The target is a RelE/ParE family toxin of a type II toxin-antitoxin system from Bacteroidota: MNPKYTVIWERNALVEFKSILTYLHTQSSNASRIVKLKMLDRVELLKSNPRLAEADKLKSHPNTNFHAFVVFSYRLTYQIVEKEKLIRILRIRHTSKEPLNY

The starting binder is a nanobody: EVQLVESGGGLVQPGGSLRLSCAASGFTSSDYANAWFRQAPGKEREGVSGIFFDGELAYYADSVKGRFTISSDNAKNTVYLQMNSLRPEDTAVYYCARSEYWTSDAGFKVIPAYWGKGTLVTVSS

Modelled complex:
């Protein structure tokens, strides 16, 4: 049986996701729904395929456990904690924002 | 001072329904994931359902899918758990909880930061 990873959304990512969806809803409820569903579908894939996304090359860290993917204009950054079979969703930010240090 | 207060527990026959409420007070933000946990006598506490952002994110344990519905009313700072088609194995103390992070799977072992005192649900003939 292929082990599945547990996904946890850290507070910053959770709050950022809510803010993004709230903003998009003021522009178009359909746009908000599409971004939500696509983002959640990609996160679901991580449970069985944690390394589908490219490693986060915007980090200066030598640690390759940090990864990111982009959905439309939003970049989701996550960390794989292999020992715990855990995926931590760390940030979700618009791609026009500066890279984060963490 | 922050508080979570559960209500709506009681005795019900198998196949019956109950609606649990969790009233929150003293919190300065609504940016928390809300969850229901339960603990049967002699068993480990287990996650039942979770909700964030008015239901944009919602989760159910496999044992309750299709029978239980979680919902929230932010104007009342209240989270609900509608429990239908109740079974004897649903007998437990049900706890409302709040967490700064969210999970939709077996990660229910991660301990939320805030807990209510619980409300007893007994499903018995």
């Amino acid at each position: 049986m292929n082990p599945k990873y547990t996904v946890i959304w850290e507070r910053n990512a959770l709050v950022e996701f809510k803010s993004i969806l709230t903003y998009l809803h003021t522009q178009s409820s359909n746009a908000s729904r599409i971004v939500k569903l696509k983002m959640l579908d990609r996160v679901e894939l991580l449970k069985s395929n944690p390394r589908l996304a490219e490693a986060d090359k915007l980090k200066s860290h030598p640690n390759t456990n940090f990864h990111a993917f982009v959905v439309f204009s939003y970049r989701l950054t996550y960390q794989i904690v292999e020992k715990e079979k855990l995926i931590r969703i760390l940030r979700i930010r618009h791609t026009s924002k500066e890279p984060l240090n963490y | 001072e922050v508080q979570l207060v559960e209500s709506g527990g009681g005795l019900v026959q198998p196949g019956g329904s109950l609606r649990l409420s969790c009233a929150a007070s003293g919190f300065t933000s609504s940016d928390y994931a809300n969850a229901w946990f339960r603990q049967a006598p002699g068993k480990e506490r287990e996650g039942v359902s979770g909700i964030f952002f008015d239901g944009e994110l919602a989760y159910y344990a496999d044992s309750v899918k299709g029978r239980f519905t979680i919902s929230s009313d932010n104007a009342k700072n209240t989270v609900y758990l509608q429990m239908n088609s109740l079974r004897p194995e649903d007998t437990a103390v049900y706890y409302c909880a709040r967490s700064e992070y969210w999970t939709s799977d077996a990660g229910f072992k991660v301990i939320p930061a805030y807990w209510g005192k619980g409300t007893l649900v007994t499903v018995s003939s």

The site spans target strands (Thr6 to Trp9, and Leu86), a loop at Glu10, and a helical surface including Arg11, Leu14, Phe17, Lys18, Leu21, Lys36 and Leu40. The nanobody's CDR1 and CDR2 loops face the helices, while CDR3 runs alongside Thr6 to Arg11.

Every structure and binding effect here is computed, not measured. Numbering is sequential along each chain. Mutated residues are always the nanobody's, and the residues they touch are the target's.

## Asp31 to Asn, Glu100 to Pro

Asp31 in CDR1 forms a salt bridge with Lys18 and a backbone hydrogen bond with Arg11. Glu100 in CDR3 rests against Arg11 and pairs with its backbone. Changing both gives a predicted loss, with no reliable pose. Removing the acids may matter, as may proline's constrained backbone, but the effects cannot be separated.

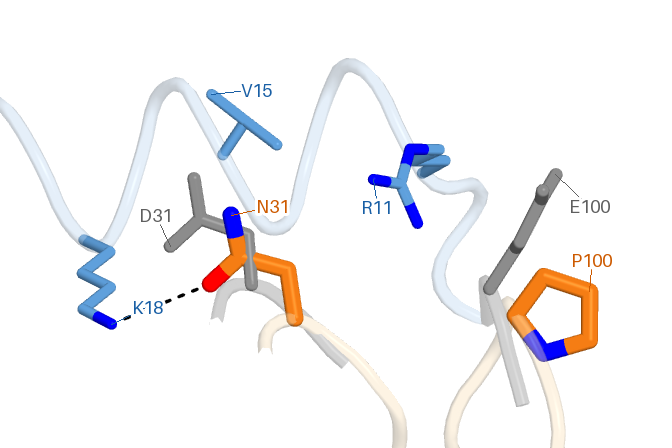
Asp31 to Asn and Glu100 to Pro near Arg11, Val15 and Lys18, with old side chains gray, new ones orange and target residues blue. Only one of the repeated predictions is pictured each time, with dashes for its possible hydrogen bonds; the description keeps to bonds found in a majority of the models.

## Phe108 to Tyr

Phe108 in CDR3 has no consistent contact with the target. With tyrosine, predicted binding is essentially unchanged. The new ring lies against Thr6, Ile8 and Leu86, yet these contacts bring no clear benefit, and phenylalanine stays.

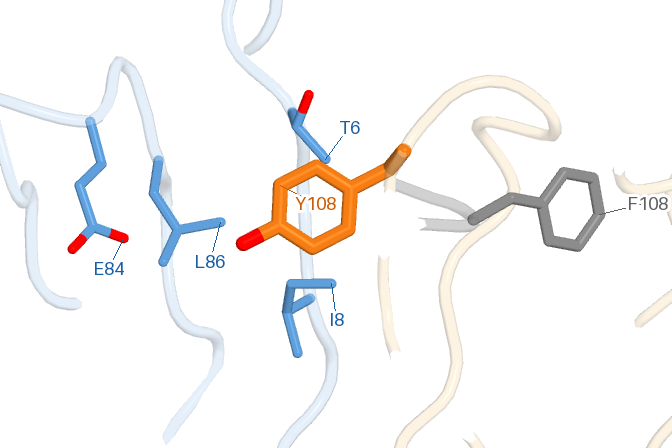
Phe108 to Tyr beside Thr6, Ile8, Glu84 and Leu86.

## Phe53 to Val, Thr103 to Ile

Phe53 in CDR2 covers Lys18, Leu21 and Thr22, while Thr103 in CDR3 hydrogen-bonds to the backbone of Val7. The mutant is a far poorer predicted binder and cannot be placed with confidence. Isoleucine lacks threonine's hydroxyl, a plausible cost, though valine could also contribute.

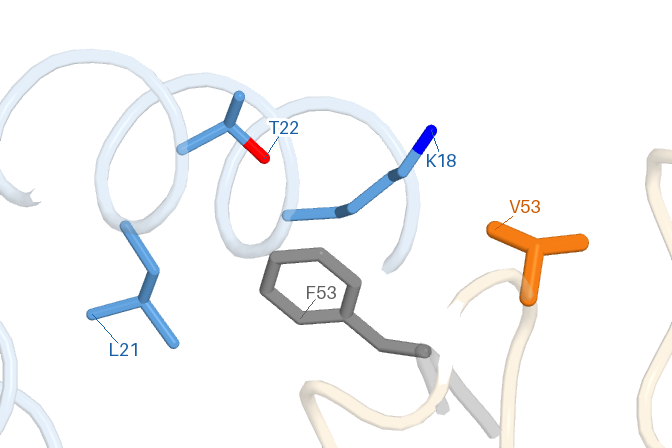
Phe53 to Val near Lys18, Leu21 and Thr22.

## Glu100 to Asp, Asp105 to Asn

Glu100 sits against Arg11, and Asp105, further along CDR3, touches Thr6. The predicted effect is negative and the pose uncertain. Both mutations are conservative, and no dependable contacts show which matters.

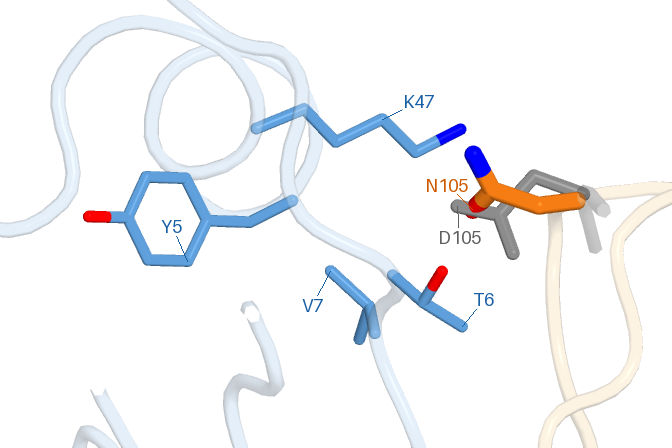
Asp105 to Asn near Tyr5, Thr6, Val7 and Lys47.

## Ser29 to Ala, Phe52 to Leu

Ser29 in CDR1 only grazes Arg11, whereas Phe52 in CDR2 presses against Leu14 and Lys18. The result is a large predicted loss with no trustworthy pose. Losing the aromatic ring is the likelier cause, although this pair does not isolate it.

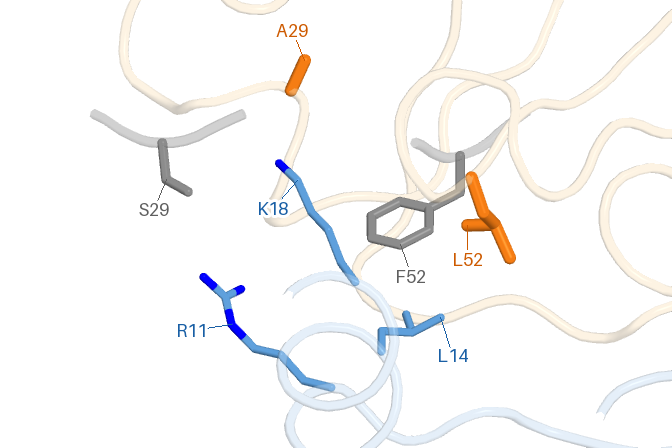
Phe52 to Leu and Ser29 to Ala around Arg11, Leu14 and Lys18.

## Glu56 to Ile

Glu56 in CDR2 leans on Lys36 and forms a salt bridge with it. Isoleucine brings a predicted gain, making this the best design so far. It contacts Lys18 and Leu21, while the binder's Phe53 lets go of Leu21 and its Lys109 reaches Thr6. Covering this nonpolar stretch of helix seems worth more than the salt bridge.

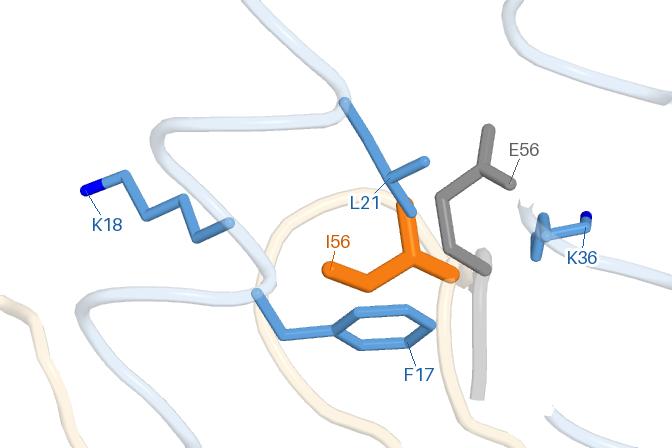
Glu56 to Ile among Phe17, Lys18, Leu21 and Lys36.

## Phe53 to Gly, Ile56 to Asp

Phe53 now touches Lys18, and Ile56 touches Lys18 and Leu21. Replacing both makes a poorer predicted binder. Gly53 makes no lasting contact, while Asp56 meets Leu21 and restores the Lys36 salt bridge. That bridge apparently cannot offset the loss of both hydrophobic side chains.

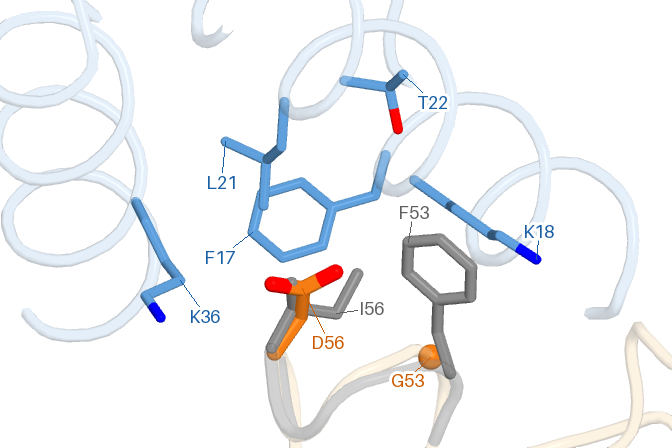
Ile56 to Asp and Phe53 to Gly near Phe17, Lys18, Leu21, Thr22 and Lys36.

## Phe52 to Ile

Phe52 spans Leu14 and Lys18. With isoleucine, the predicted effect is strongly negative. Ile52 keeps only Leu14, and the binder's neighboring residues shift, gaining contacts with Leu14 and Lys36 but losing others with Val15, Phe17 and Leu21. Given the earlier leucine mutant, a broad, flat ring probably fits here better than a branched chain.

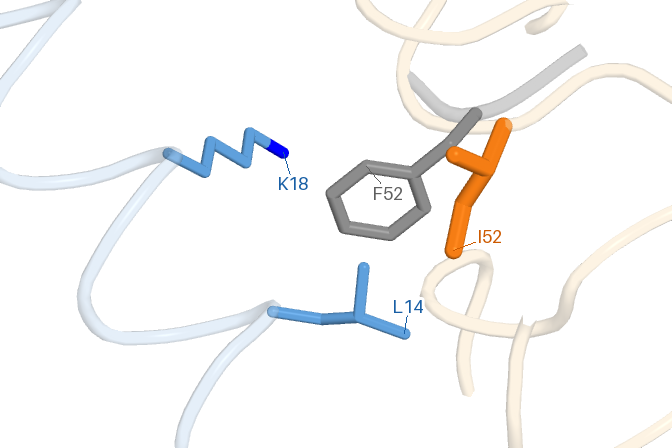
Phe52 to Ile beside Leu14 and Lys18.

## Ile56 to Asp, Trp102 to Tyr

Ile56 lies on Lys18 and Leu21. Trp102 in CDR3 nestles against Trp9 and Leu14 and pairs with the backbone of Trp9. The predicted loss is large, and no convincing pose emerges. Asp56 has now appeared in two losses, which makes it a suspect, but tyrosine's share is unknown.

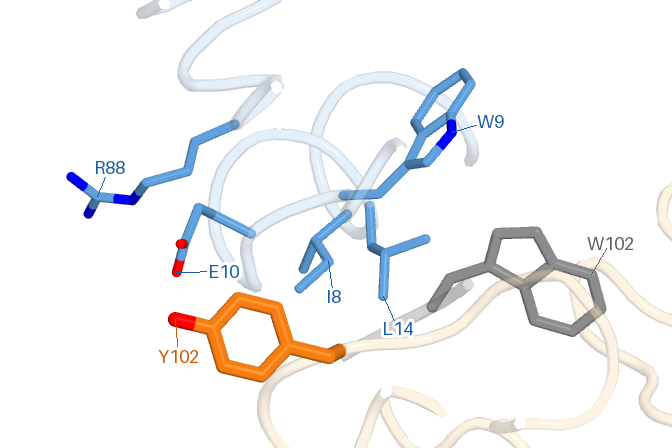
Trp102 to Tyr, overlaid on the earlier pose, near Ile8, Trp9, Glu10, Leu14 and Arg88.

## Asp31 to Leu

Asp31 bridges to Lys18, touches Val15 and makes a backbone hydrogen bond with Arg11. Leucine yields a much poorer predicted binder whose placement is unresolved. An acid likely suits this spot between two basic target residues, consistent with the earlier loss involving asparagine.

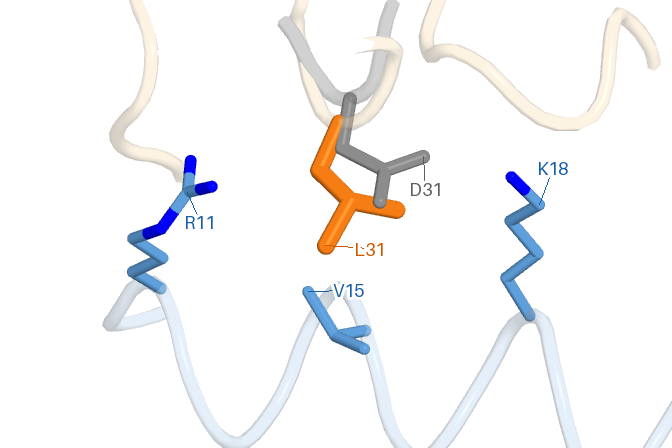
Asp31 to Leu, overlaid on the earlier pose, near Arg11, Val15 and Lys18.

## Phe53 to Asp, Glu100 to Tyr

Phe53 rests on Lys18, and Glu100 now only brushes Trp9, Arg11 and Leu14. The predicted effect is negative. Asp53 adds a salt bridge with Lys18, Tyr100 lies against Arg11, and the Phe17 contact passes from the binder's Leu57 to Ile56. These reasonable-looking contacts do not explain the loss.

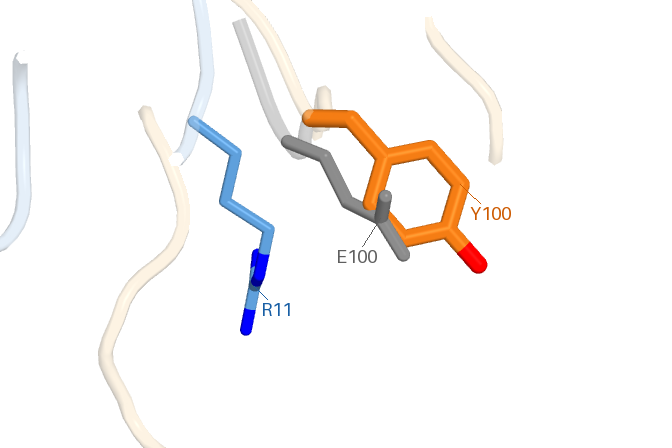
Glu100 to Tyr beside Arg11.

## Ile56 to Leu, Lys109 to Val

Ile56 covers Lys18 and Leu21, while Lys109 in CDR3 touches Thr6 and hydrogen-bonds to it. The pair produces a large predicted loss and an unreliable pose. Leucine's different branching or the missing lysine bond could be responsible.

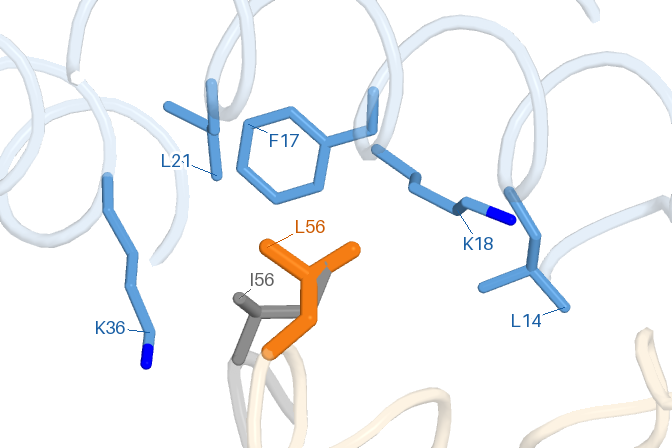
Ile56 to Leu among Leu14, Phe17, Lys18, Leu21 and Lys36.

## Glu100 to Asp, Tyr101 to Arg

Glu100 makes only glancing contacts, and its CDR3 neighbor Tyr101 lies against Ile8 and Glu10. This mutant is a better predicted binder and becomes the best design so far. Arg101 keeps both contacts and adds a salt bridge with Glu10. Asp100 settles against Arg11, and the binder's Ile56 gains Phe17 and Lys36. Matching the charges of Glu10 and Arg11 plausibly helps, though the credit belongs to the pair.

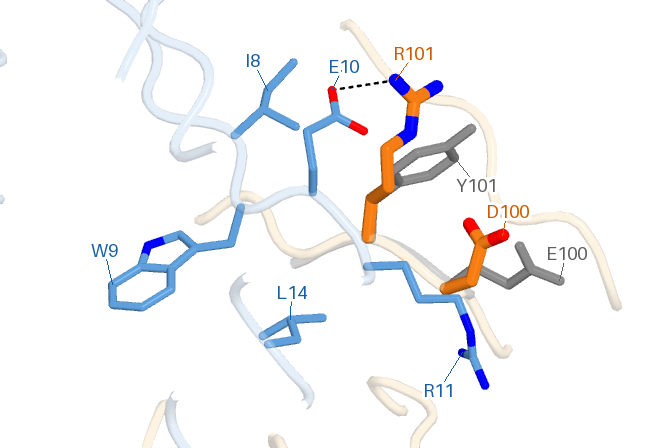
Tyr101 to Arg and Glu100 to Asp along Ile8, Trp9, Glu10, Arg11 and Leu14.

## Phe53 to Tyr, Trp102 to His

Phe53 contacts Lys18, and Trp102 sits against Trp9 and Leu14. The predicted effect is strongly negative, with the binding pose left in doubt. The smaller, more polar histidine may cover that hydrophobic patch poorly, but Tyr53 cannot be ruled out.

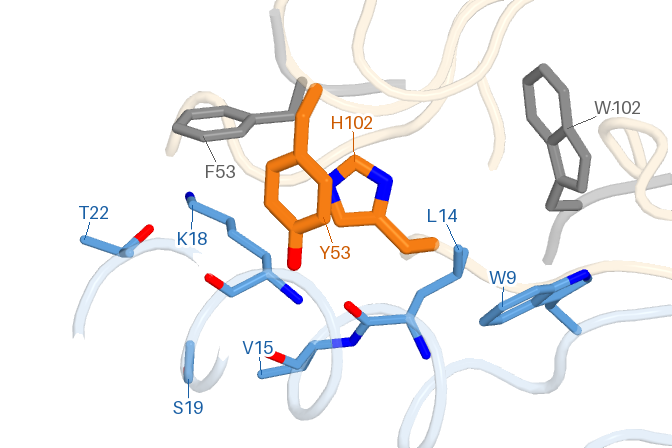
Phe53 to Tyr and Trp102 to His, overlaid on the earlier pose, near Trp9, Leu14, Val15, Lys18, Ser19 and Thr22.

## Leu57 to Ile, Asp105 to Leu

Leu57 in CDR2 tucks against Trp9, Phe17 and Leu40, while Asp105 touches and hydrogen-bonds to Thr6. The mutant is a far poorer predicted binder, without a credible pose. Isoleucine may fit the cluster badly, or the acid may matter, since both mutants lacking Asp105 lose ground.

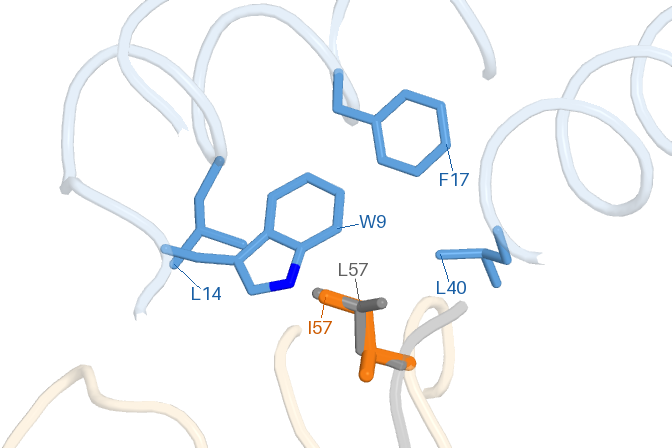
Leu57 to Ile among Trp9, Leu14, Phe17 and Leu40.

## Phe53 to Gly, Trp102 to Tyr

Phe53 still leans on Lys18, and Trp102 on Trp9 and Leu14. Together the mutations give a predicted gain, and both enter the best design so far. Tyr102 preserves tryptophan's packing and its backbone bond with Trp9. Gly53 has no stable partner, the binder's Asp31 loses Val15, and Ile56 loses Lys36, so contacts do not explain the gain. Each mutation previously lost alongside Asp56, which casts more suspicion on that residue, although positions 100 and 101 have also changed since.

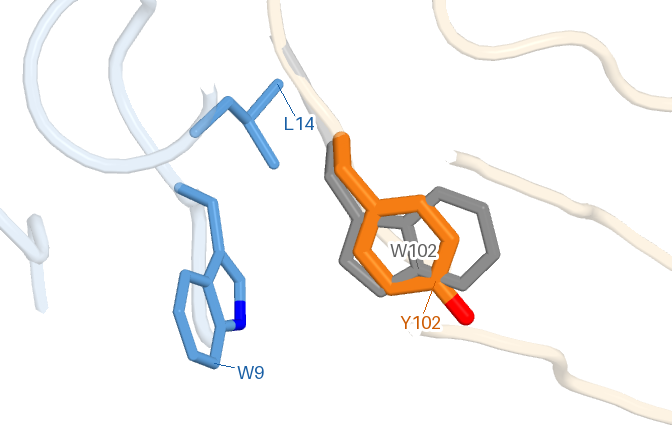
Trp102 to Tyr against Trp9 and Leu14.

## Ser29 to Val, Phe108 to Tyr

Ser29 skims Arg11, and Phe108 has no regular partner. The predicted effect is about neutral, so neither mutation is kept. Val29 makes no firm contact, and Tyr108 again meets Thr6, Ile8 and Leu86. The binder's Ser30 gains hydrogen bonding to Lys18 and its Tyr32 reaches Arg11, but these extra contacts seem to add little.

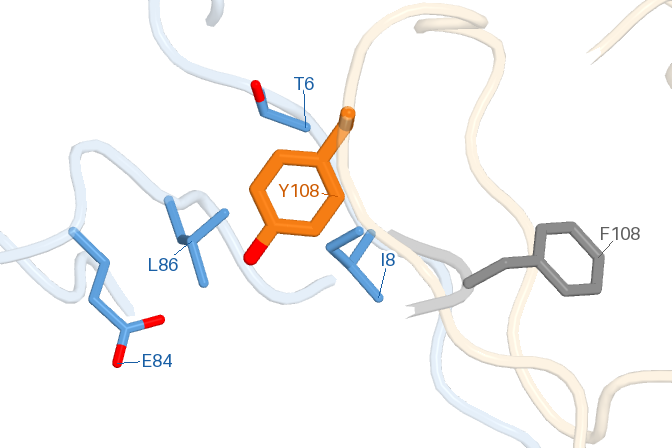
Phe108 to Tyr near Thr6, Ile8, Glu84 and Leu86, with the old binder overlaid on the new pose.

## Arg101 to Ser

Arg101 lies across Ile8 and Glu10 and forms a salt bridge with the latter. Serine causes a large predicted loss. It only grazes Ile8, Trp9, Glu10 and Leu14. Since tyrosine also packed here without a charge, the loss probably reflects serine's short reach as well as the missing bridge.

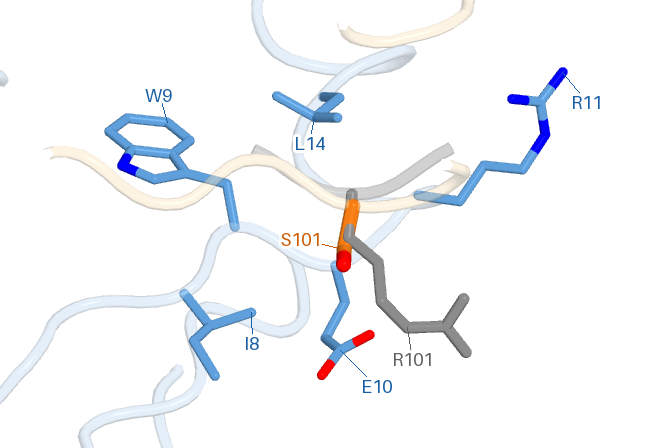
Arg101 to Ser near Ile8, Trp9, Glu10, Arg11 and Leu14.

## What this target wants

The best design overall carries Gly53, Ile56, Asp100, Arg101 and Tyr102. It is a far better predicted binder than the start, and its interface is modelled with confidence.

Final sequence: EVQLVESGGGLVQPGGSLRLSCAASGFTSSDYANAWFRQAPGKEREGVSGIFGDGILAYYADSVKGRFTISSDNAKNTVYLQMNSLRPEDTAVYYCARSDRYTSDAGFKVIPAYWGKGTLVTVSS

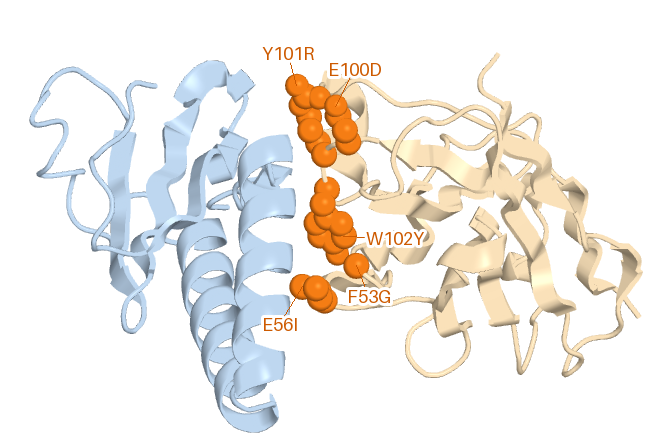
The final complex, with the target pale blue, the binder pale orange and side chains that differ from the start as orange spheres.

On the helices, the predictions favor hydrophobic cover: an aromatic ring at binder position 52 over Leu14 and Lys18, and isoleucine at 56 over Phe17, Lys18 and Leu21. Leu57 stays against Trp9 and Leu40, while position 53 can do without a side chain in the final design. An acid at 31 is favored for pairing with Lys18.

Along the strand and loop, they favor a long side chain at 101, with arginine reaching both Ile8 and Glu10, and Asp100 next to it facing Arg11. Tyrosine or tryptophan at 102 covers Trp9 and Leu14 while pairing with the Trp9 backbone. Thr103 bonds to the backbone of Val7, and the binder's Val110 and Ile111 meet Leu86 and Ile8.

The clearest things to avoid, by these predictions, are leucine at 31, isoleucine at 52, serine at 101 and an acid in place of Ile56. Replacing Leu57, Thr103, Asp105 or Lys109 also looks risky, though the evidence comes only from double mutants.